The target is a 4-vinyl reductase 4VR domain-containing protein from a Candidatus Jordarchaeia archaeon.

Target sequence: MSMIDANLAVLFLKQSFEDVGKVFGPSYIKLLVDYAKQFEAEKLGELPPAEIQTLDDVVNYILKNLDRYPRGYCALVFGNAKADSKIEGATGAAWKRSGLNALKQLMQASGLLGETLELKEALEKSQEFAKSINMAAQLQFIKESEDTVSVVVEKCPFTDSCEAFDREGISRVAGRRECANLICYTAAAQLVTGKQCDYSLVRNEGKCVGKIFLV

Starting minibinder sequence: MKIKSGLNLAGLYVLAVEIRKMSPDDTEEDIKKKAEDALNDLKEKNPDDEELREDIDSFLESDEFDELVSLISKYNSGEAKSSDVLLFIQDLS

A model of the two together, with the target as the first chain:
């Protein structure tokens, strides 16, 4: 597996959180950056340079240090979730909207849009697409009904972020509404099915079970 | 001030996918053609997106594209890291 998929994850999250920042403003971005720096410092065992102040700065720092911490994208996920907890915002909705915007051009170019698929098939096609661009998490999709698919997260690339949340006791941890896996797959399912989709997630003792459903 | 060549996230992902398919035996000419083909395909499959088309055309004619091709060649030969390529690509967005 090449280092490009970790780098692509960083770039995808950068775009996502820039778009969220357009909704919640520069105070949200400042918090995200500060918390991402805190997370990265813990993983590298050293403080980032003081001049790292912007989202671009911290993204560049993370990218340069992926050889030391290959899951550097977790710093951005942690930064967003902790920033969200401080501003009581609906950052998950803005993140889903960003994912819709980002994926539309890619999935249209790949021939995935323009077919009517049932929900589970749409999710499986979306996973095939994610694999083709080295962005696939290991998810299992279990059909519950025509409108609902259960999602088992087998090997989550974002575990470091969620463990840090659990350790800090962040009040929104139990909800897991801002899950990078489920936000992206919900957005993709919405594009492929042409129908509104949403998700729920339960995290218990480090295990995540989600649902993606038609609204 | 650097003139932004203006690739959006879709362009960046298309390039990253194409870079993954490349062989260490690819010449700079091979790399350039593969990258051009991938971006032109993205353009052709989004015919109603004039901004995307214009951004791709501008990038393909830019010095930044030639620099990217050279950097991908160094990555394929082991002289550069993947992070070097993606930091360069990030600067294009």
């Amino acid at each position: 597996m090449s280092m490009i998929d970790a780098n692509l994850a960083v770039l995808f999250l950068k775009q996502s959180f820039e778009d969220v920042g357009k909704v919640f403003g520069p105070s949200y971005i400042k918090l995200l950056v500060d918390y991402a720096k805190q997370f990265e410092a813990e993983k590298l065992g050293e403080l980032p340079p003081a001049e790292i102040q912007t989202l671009d700065d911290v993204v560049n720092y993370i990218l340069k240090n992926l050889d030391r911490y290959p899951r550097g994208y977790c710093a951005l996920v942690f930064g967003n979730a902790k920033a969200d907890s401080k501003i009581e915002g609906a950052t998950g909705a803005a993140w889903k909207r960003s994912g819709l915007n980002a994926l539309k051009q890619l999935m249209q170019a790949s021939g995935l849009l323009g077919e009517t698929l049932e929900l589970k098939e749409a999710l499986e096609k979306s996973q095939e697409f994610a694999k083709s661009i080295n962005m696939a998490a290991q998810l299992q999709f279990i059909k519950e009904s025509e409108d609902t698919v259960s999602v088992v997260v087998e090997k989550c690339p974002f575990t470091d972020s969620c463990e840090a949340f659990d350790r800090e006791g962040i009040s929104r941890v139990a909800g897991r509404r801002e899950c990078a896996n489920l936000i992206c797959y919900t957005a993709a399912a919405q594009l492929v099915t042409g129908k509104q989709c949403d998700y729920s997630l339960v995290r218990n003792e480090g295990k995540c079970v989600g649902k993606i459903f038609l609204v | 001030m650097k003139i932004k060549s203006g690739l959006n996230l879709a362009g960046l992902y298309v390039l990253a996918v194409e870079i993954r398919k490349m062989s260490p035996d690819d010449t700079e000419e091979d790399i350039k053609k593969k990258a051009e083909d991938a971006l032109n395909d993205l353009k052709e499959k989004n015919p109603d997106d004039e901004e995307l088309r214009e951004d791709i055309d501008s990038f393909l004619e830019s010095d930044e594209f030639d620099e990217l091709v050279s950097l991908i060649s160094k990555y394929n030969s082991g002289e550069a890291k993947s992070s070097d390529v993606l930091l360069f690509i990030q600067d294009l967005s």

All structures and binding changes here are computed predictions, and none has been checked by measurement.

The short version for binder edit D30E: likely no change in binding. The starting design has no reliable placement on the target, and in the variant, E30 in helix 2 makes no lasting contact. The edit lengthens the side chain while keeping its charge. The starting design remains the current lead.

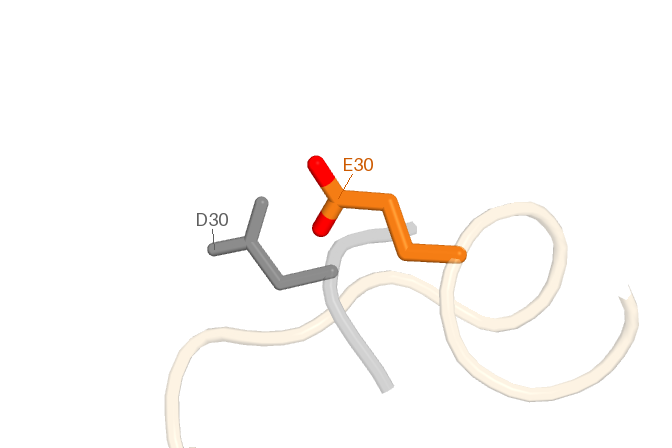
D30E, with the old side chain in gray and the new one in orange; target residues are blue in close-ups, but none is near enough to appear here. Throughout, dashed lines are the polar contacts of just the one model drawn; the text counts only contacts that most of the models share.

Summary for A16V: a predicted improvement. Where the current lead has no dependable contacts to compare, the variant rests V16, in helix 1, against target L8. Valine's extra methyl groups plausibly give that leucine more nonpolar surface to meet. The variant becomes the current lead.

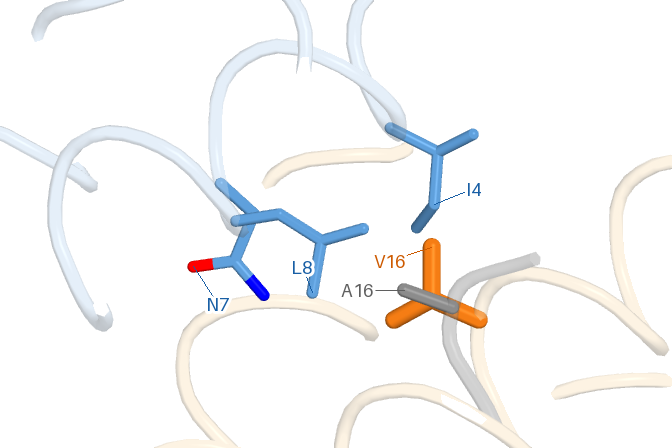
A16V beside target I4, N7 and L8.

If you make S93H in this binder, predicted binding to the target goes up. S93, the C-terminal residue, only grazes target K14, whereas H93 lies against target Q15 and hydrogen-bonds to it. The longer reach of the polar ring seems to outweigh the loss of binder Q90's contact with target K14. The edit is kept.

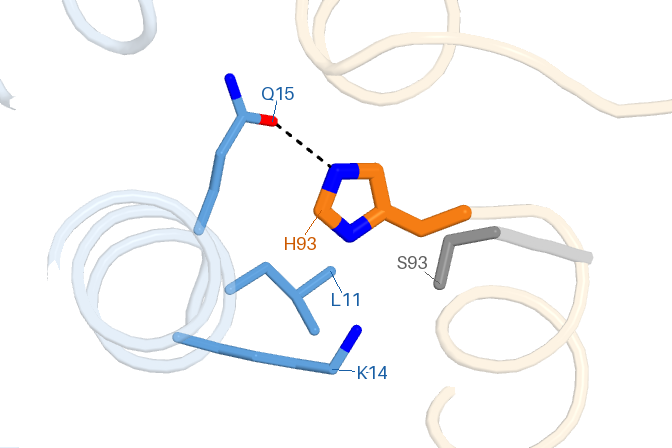
S93H with target L11, K14 and Q15.

Note re V17Q: improves predicted affinity for the target. V17 in helix 1 has no consistent partner, but Q17 hydrogen-bonds to the backbone of target S132. Valine's side chain cannot form such a bond, so the amide probably explains the gain. Q17 carries forward.

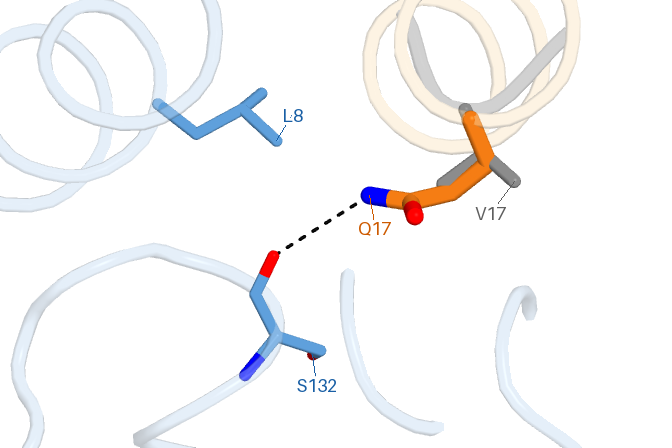
V17Q with target L8 and S132.

For the L9M variant, modelled affinity relative to the current lead falls. L9 in helix 1 nestles among target L11, Q15, A102 and L106, and its backbone hydrogen-bonds to target Q105. M9 keeps that bond but trades packing against target Q15 and A102 for F12 and Q105. Flexible, unbranched methionine may fill this site less snugly, and leucine stays.

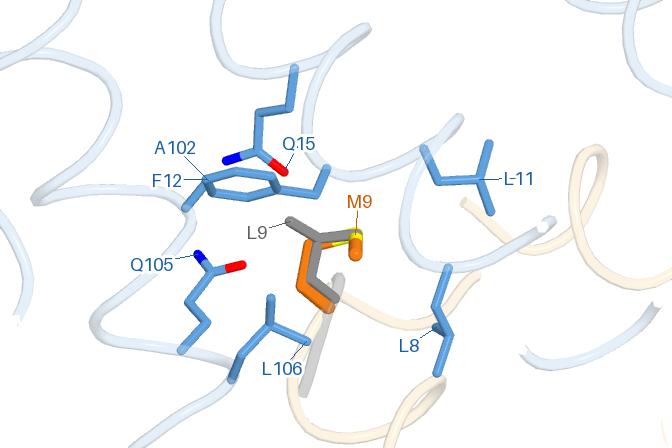
L9M among target residues including L11, F12, Q15, A102 and L106.

The L9M/L87F/I89E variant looks, in the model, like a far worse binder than the current lead. Beforehand, L9 occupies its site, L87 in helix 5 leans on target N60, L63 and K64, and binder I89 just brushes target L11. Afterward the binder cannot be placed reliably, so there are no new contacts to read. L9M is unfavorable alone, and the added bulk or charge may compound it, but this step cannot separate their effects. All three are dropped.

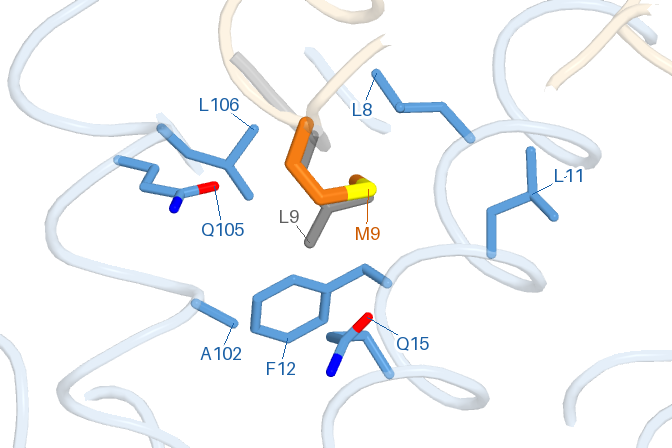
L9M, from L9M/L87F/I89E, near target L11, Q15, Q105 and L106.

The short version for R20A/L86A/Q90H: likely better binding. Binder positions 20 and 86 touch the target only faintly, both before and after. In helix 5, H90 retains the glutamine's packing against target L11, V59 and L63, adds target K14, and hydrogen-bonds to target K14 and N60. A ring that both packs and bonds would suit this mixed surface, though trimming the other two side chains may also help. All three edits enter the current lead.

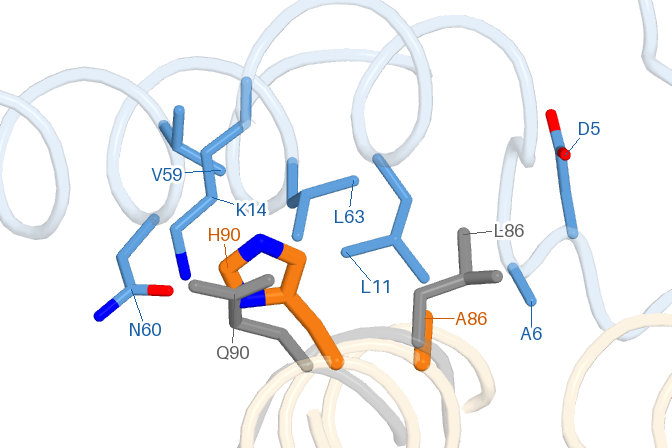
Q90H and L86A with target D5, A6, L11, K14, V59, N60 and L63.

Summary for Y75R: a predicted setback. Y75 in helix 4 lies against target M3 and I4, while R75 scarcely reaches I4. A charged, flexible side chain is probably a poor substitute for an aromatic ring beside these nonpolar residues. Tyrosine is retained.

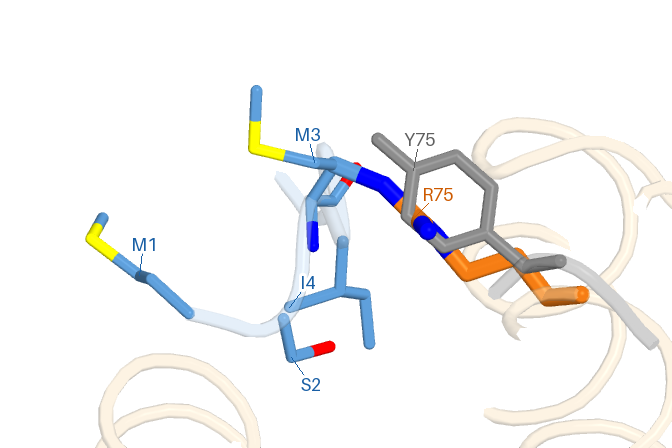
Y75R next to target M1, S2, M3 and I4.

If you make L9F, binding is expected to drop sharply. F9 still meets target L11, A102 and L106 and adds F12, but loses target Q15 and Q105, including the backbone hydrogen bond. The binder shifts: its Y13 leaves target A109 and F129, and its Q17 loses the bond to target S132. A new salt bridge from binder K81 to target D67 and a hydrogen bond from binder S82 to target N7 do not compensate. The ring seems to unseat helix 1, and the edit is discarded.

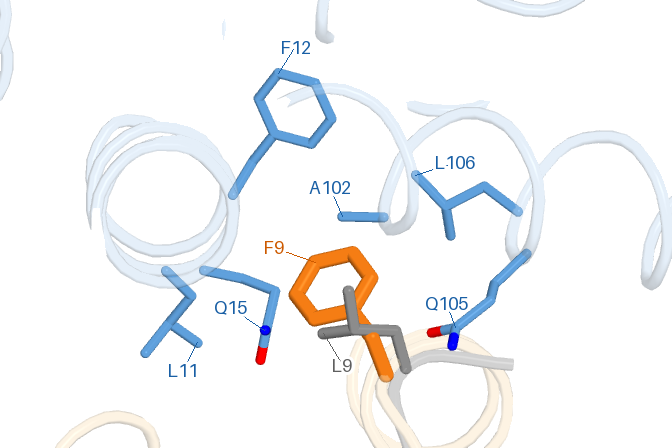
L9F among target L11, F12, Q15, A102, Q105 and L106.

Note re V16Y: leaves predicted affinity about as is. V16 now contacts target A6 and L8, whereas Y16 spans target I4, N7 and L8 and hydrogen-bonds to N7. Binder V85 loses its own contact with target I4, so gain and loss may cancel. The current lead keeps valine.

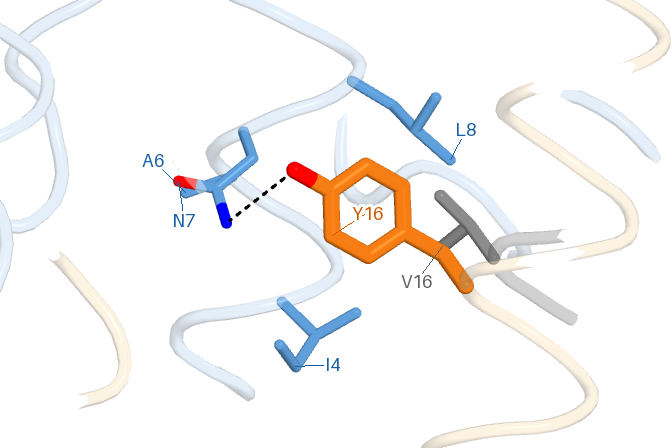
V16Y with target I4, A6, N7 and L8.

For the L12V/D49E variant, computed affinity relative to the current lead falls steeply. L12 in helix 1 skims target L8 and L11, and V12 skims only L11. Binder loop residue D49 hydrogen-bonds to target Q108, which the longer E49 merely brushes. Binder L9 also loses target Q15, although binder V16 and S82 gain target I4 and M3, respectively. The missing bond and altered seating of L9 could both matter, but neither edit is tested alone. Neither is kept.

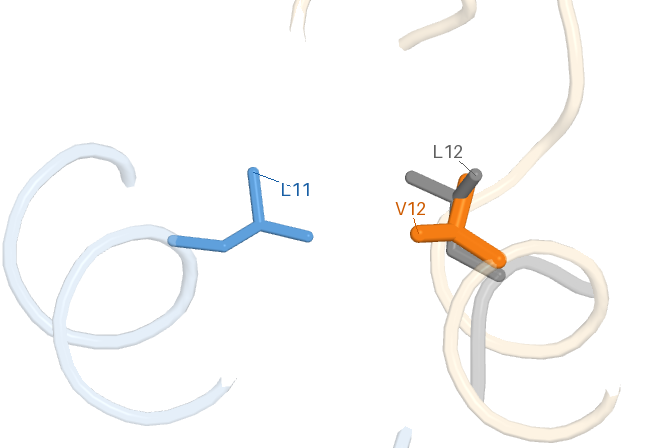
L12V beside target L11.

The L9I variant looks like a much weaker binder than the current lead in the prediction. I9 holds on to target L11, Q15, Q105 and L106 but loses A102 and the backbone hydrogen bond to Q105. Target I4 meanwhile swaps binder I19 for V16. Isoleucine matches leucine in size but branches closer to the backbone, which suggests that this site is selective for shape. L9 stays.

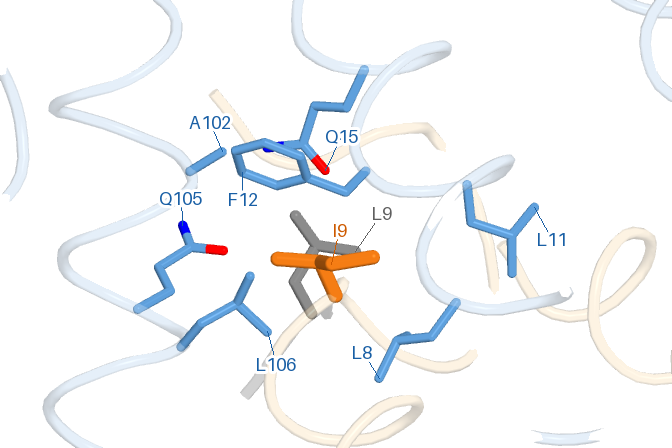
L9I among target residues including L11, Q15, A102, Q105 and L106.

The short version for L52F/A86S/L87I: likely far worse binding. In helix 3, L52's glancing contact with target Q108 disappears with F52. In helix 5, S86 replaces alanine's faint contacts with target D5 and A6 with a hydrogen bond to target N7, while I87 keeps target N60 and L63 but loses K64. These modest changes do not clearly explain so large a drop or single out an edit. The current lead is unchanged.

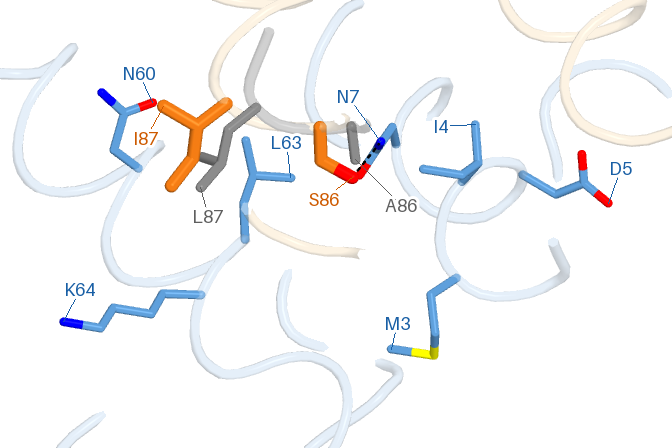
L87I and A86S near target D5, N7, N60, L63 and K64.

Summary for A20K/S82T: an expected improvement. A20 in helix 1 hardly reaches target M1 and S2, but K20 lies along target I4 and D5 and forms a salt bridge with D5. In helix 5, T82 turns serine's light touch into packing against target M3 and I4. Binder A10 gains target Q108 and binder V16 gains target I4 and D5, while binder I19 gives up I4. Charge pairing and threonine's extra methyl may both contribute, and the two edits carry forward together.

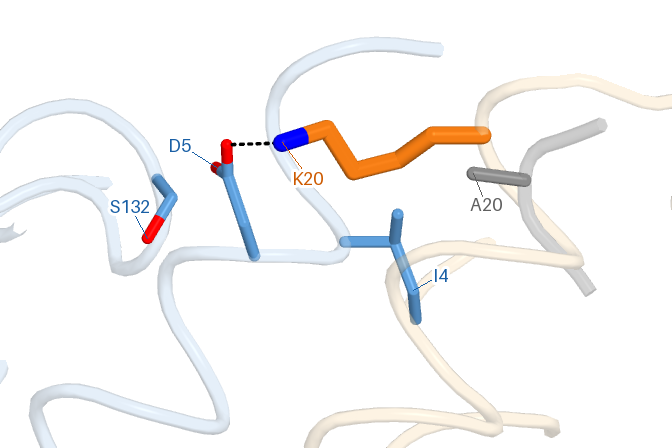
A20K with target I4, D5 and S132.

If you make V85L, predicted binding stays roughly put. Either side chain in helix 5 rests on target I4, and with leucine present, binder K20 no longer does. The larger residue appears only to redistribute packing around the same partner, so V85 remains.

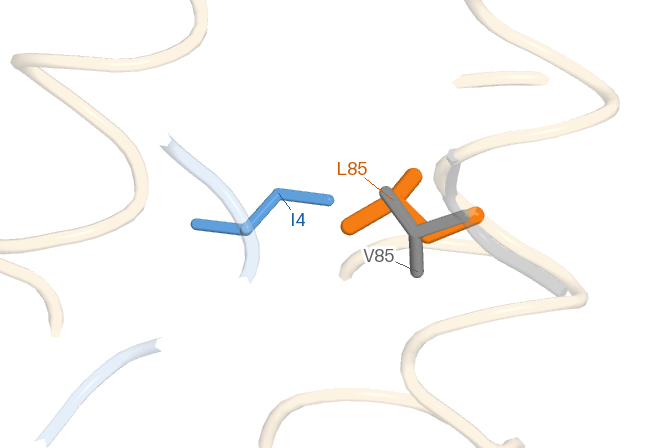
V85L beside target I4.

Note re N8S/L12A/H90N: weakens predicted affinity. Binder loop residue N8 sits against target Q105, which S8 only grazes, and position 12 stays marginal to target L8 and L11. N90 keeps histidine's hydrogen bonds to target K14 and N60 and adds one to D56, but stops packing against target K14, D56 and V59. Binder A10, N46 and D49 all lose target Q108, while binder L9 and Y13 gain target F12 and S110, respectively. Thinner packing and the losses at Q108 may outweigh the new bond, though no one edit can be blamed. None is adopted.

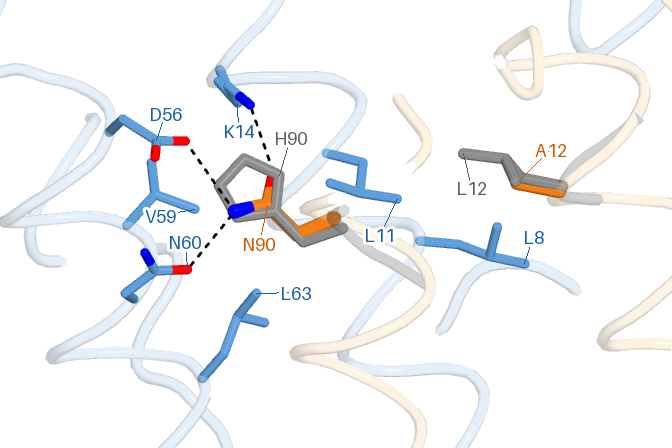
H90N and L12A with target L8, L11, K14, D56, V59, N60 and L63.

The best design overall is the one from the A20K/S82T step. It carries A16V/V17Q/R20K/S82T/L86A/Q90H/S93H relative to the start, is predicted to bind far better, and has a confidently modelled interface.

Final sequence: MKIKSGLNLAGLYVLVQEIKKMSPDDTEEDIKKKAEDALNDLKEKNPDDEELREDIDSFLESDEFDELVSLISKYNSGEAKTSDVALFIHDLH

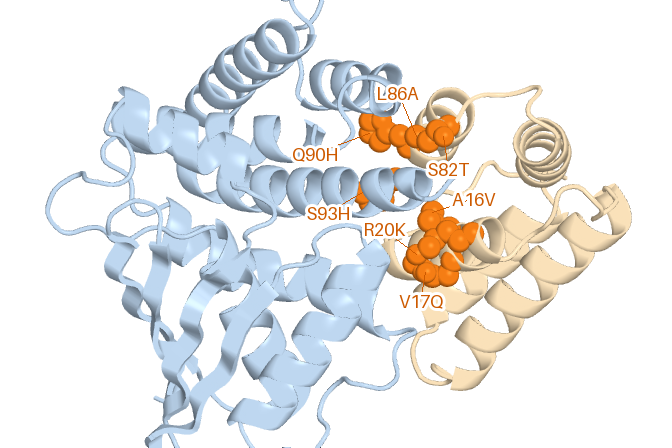
The final complex, with the target in pale blue, the binder in pale orange and side chains that differ from the start as orange spheres.

The predictions favor a binder that engages this target mainly through helices 1 and 5, with closely fitted nonpolar side chains bordered by polar ones. On helix 1, that means leucine at 9 among target L11, Q15, A102, Q105 and L106, and valine at 16 on target L8. Binder Y13, never edited, spreads its ring over target L8, L106, A109, F129 and I133 and hydrogen-bonds to S132. Glutamine at 17 reaches the target S132 backbone, and lysine at 20 pairs with target D5.

On helix 5, the favored design sets T82 and V85 against target I4, a small A86 beside target N7 and L63, and L87 along target N60, L63 and K64. Its H90 combines packing with hydrogen bonds to target K14 and N60, and its terminal H93 bonds to target Q15. Elsewhere, the predictions favor keeping aromatic Y75 and the binder's N46 and D49, which bond to target Q108. Support for binder positions 20, 49, 82, 86, 87 and 90 comes only from combined edits, and for 46 only from its contact.

The clearest things to avoid are methionine, phenylalanine or isoleucine at binder position 9 and arginine at 75. Extra bulk at 16 or 85 brings no predicted benefit, and an added hydrogen bond does not assure a predicted gain when existing contacts are lost along with it.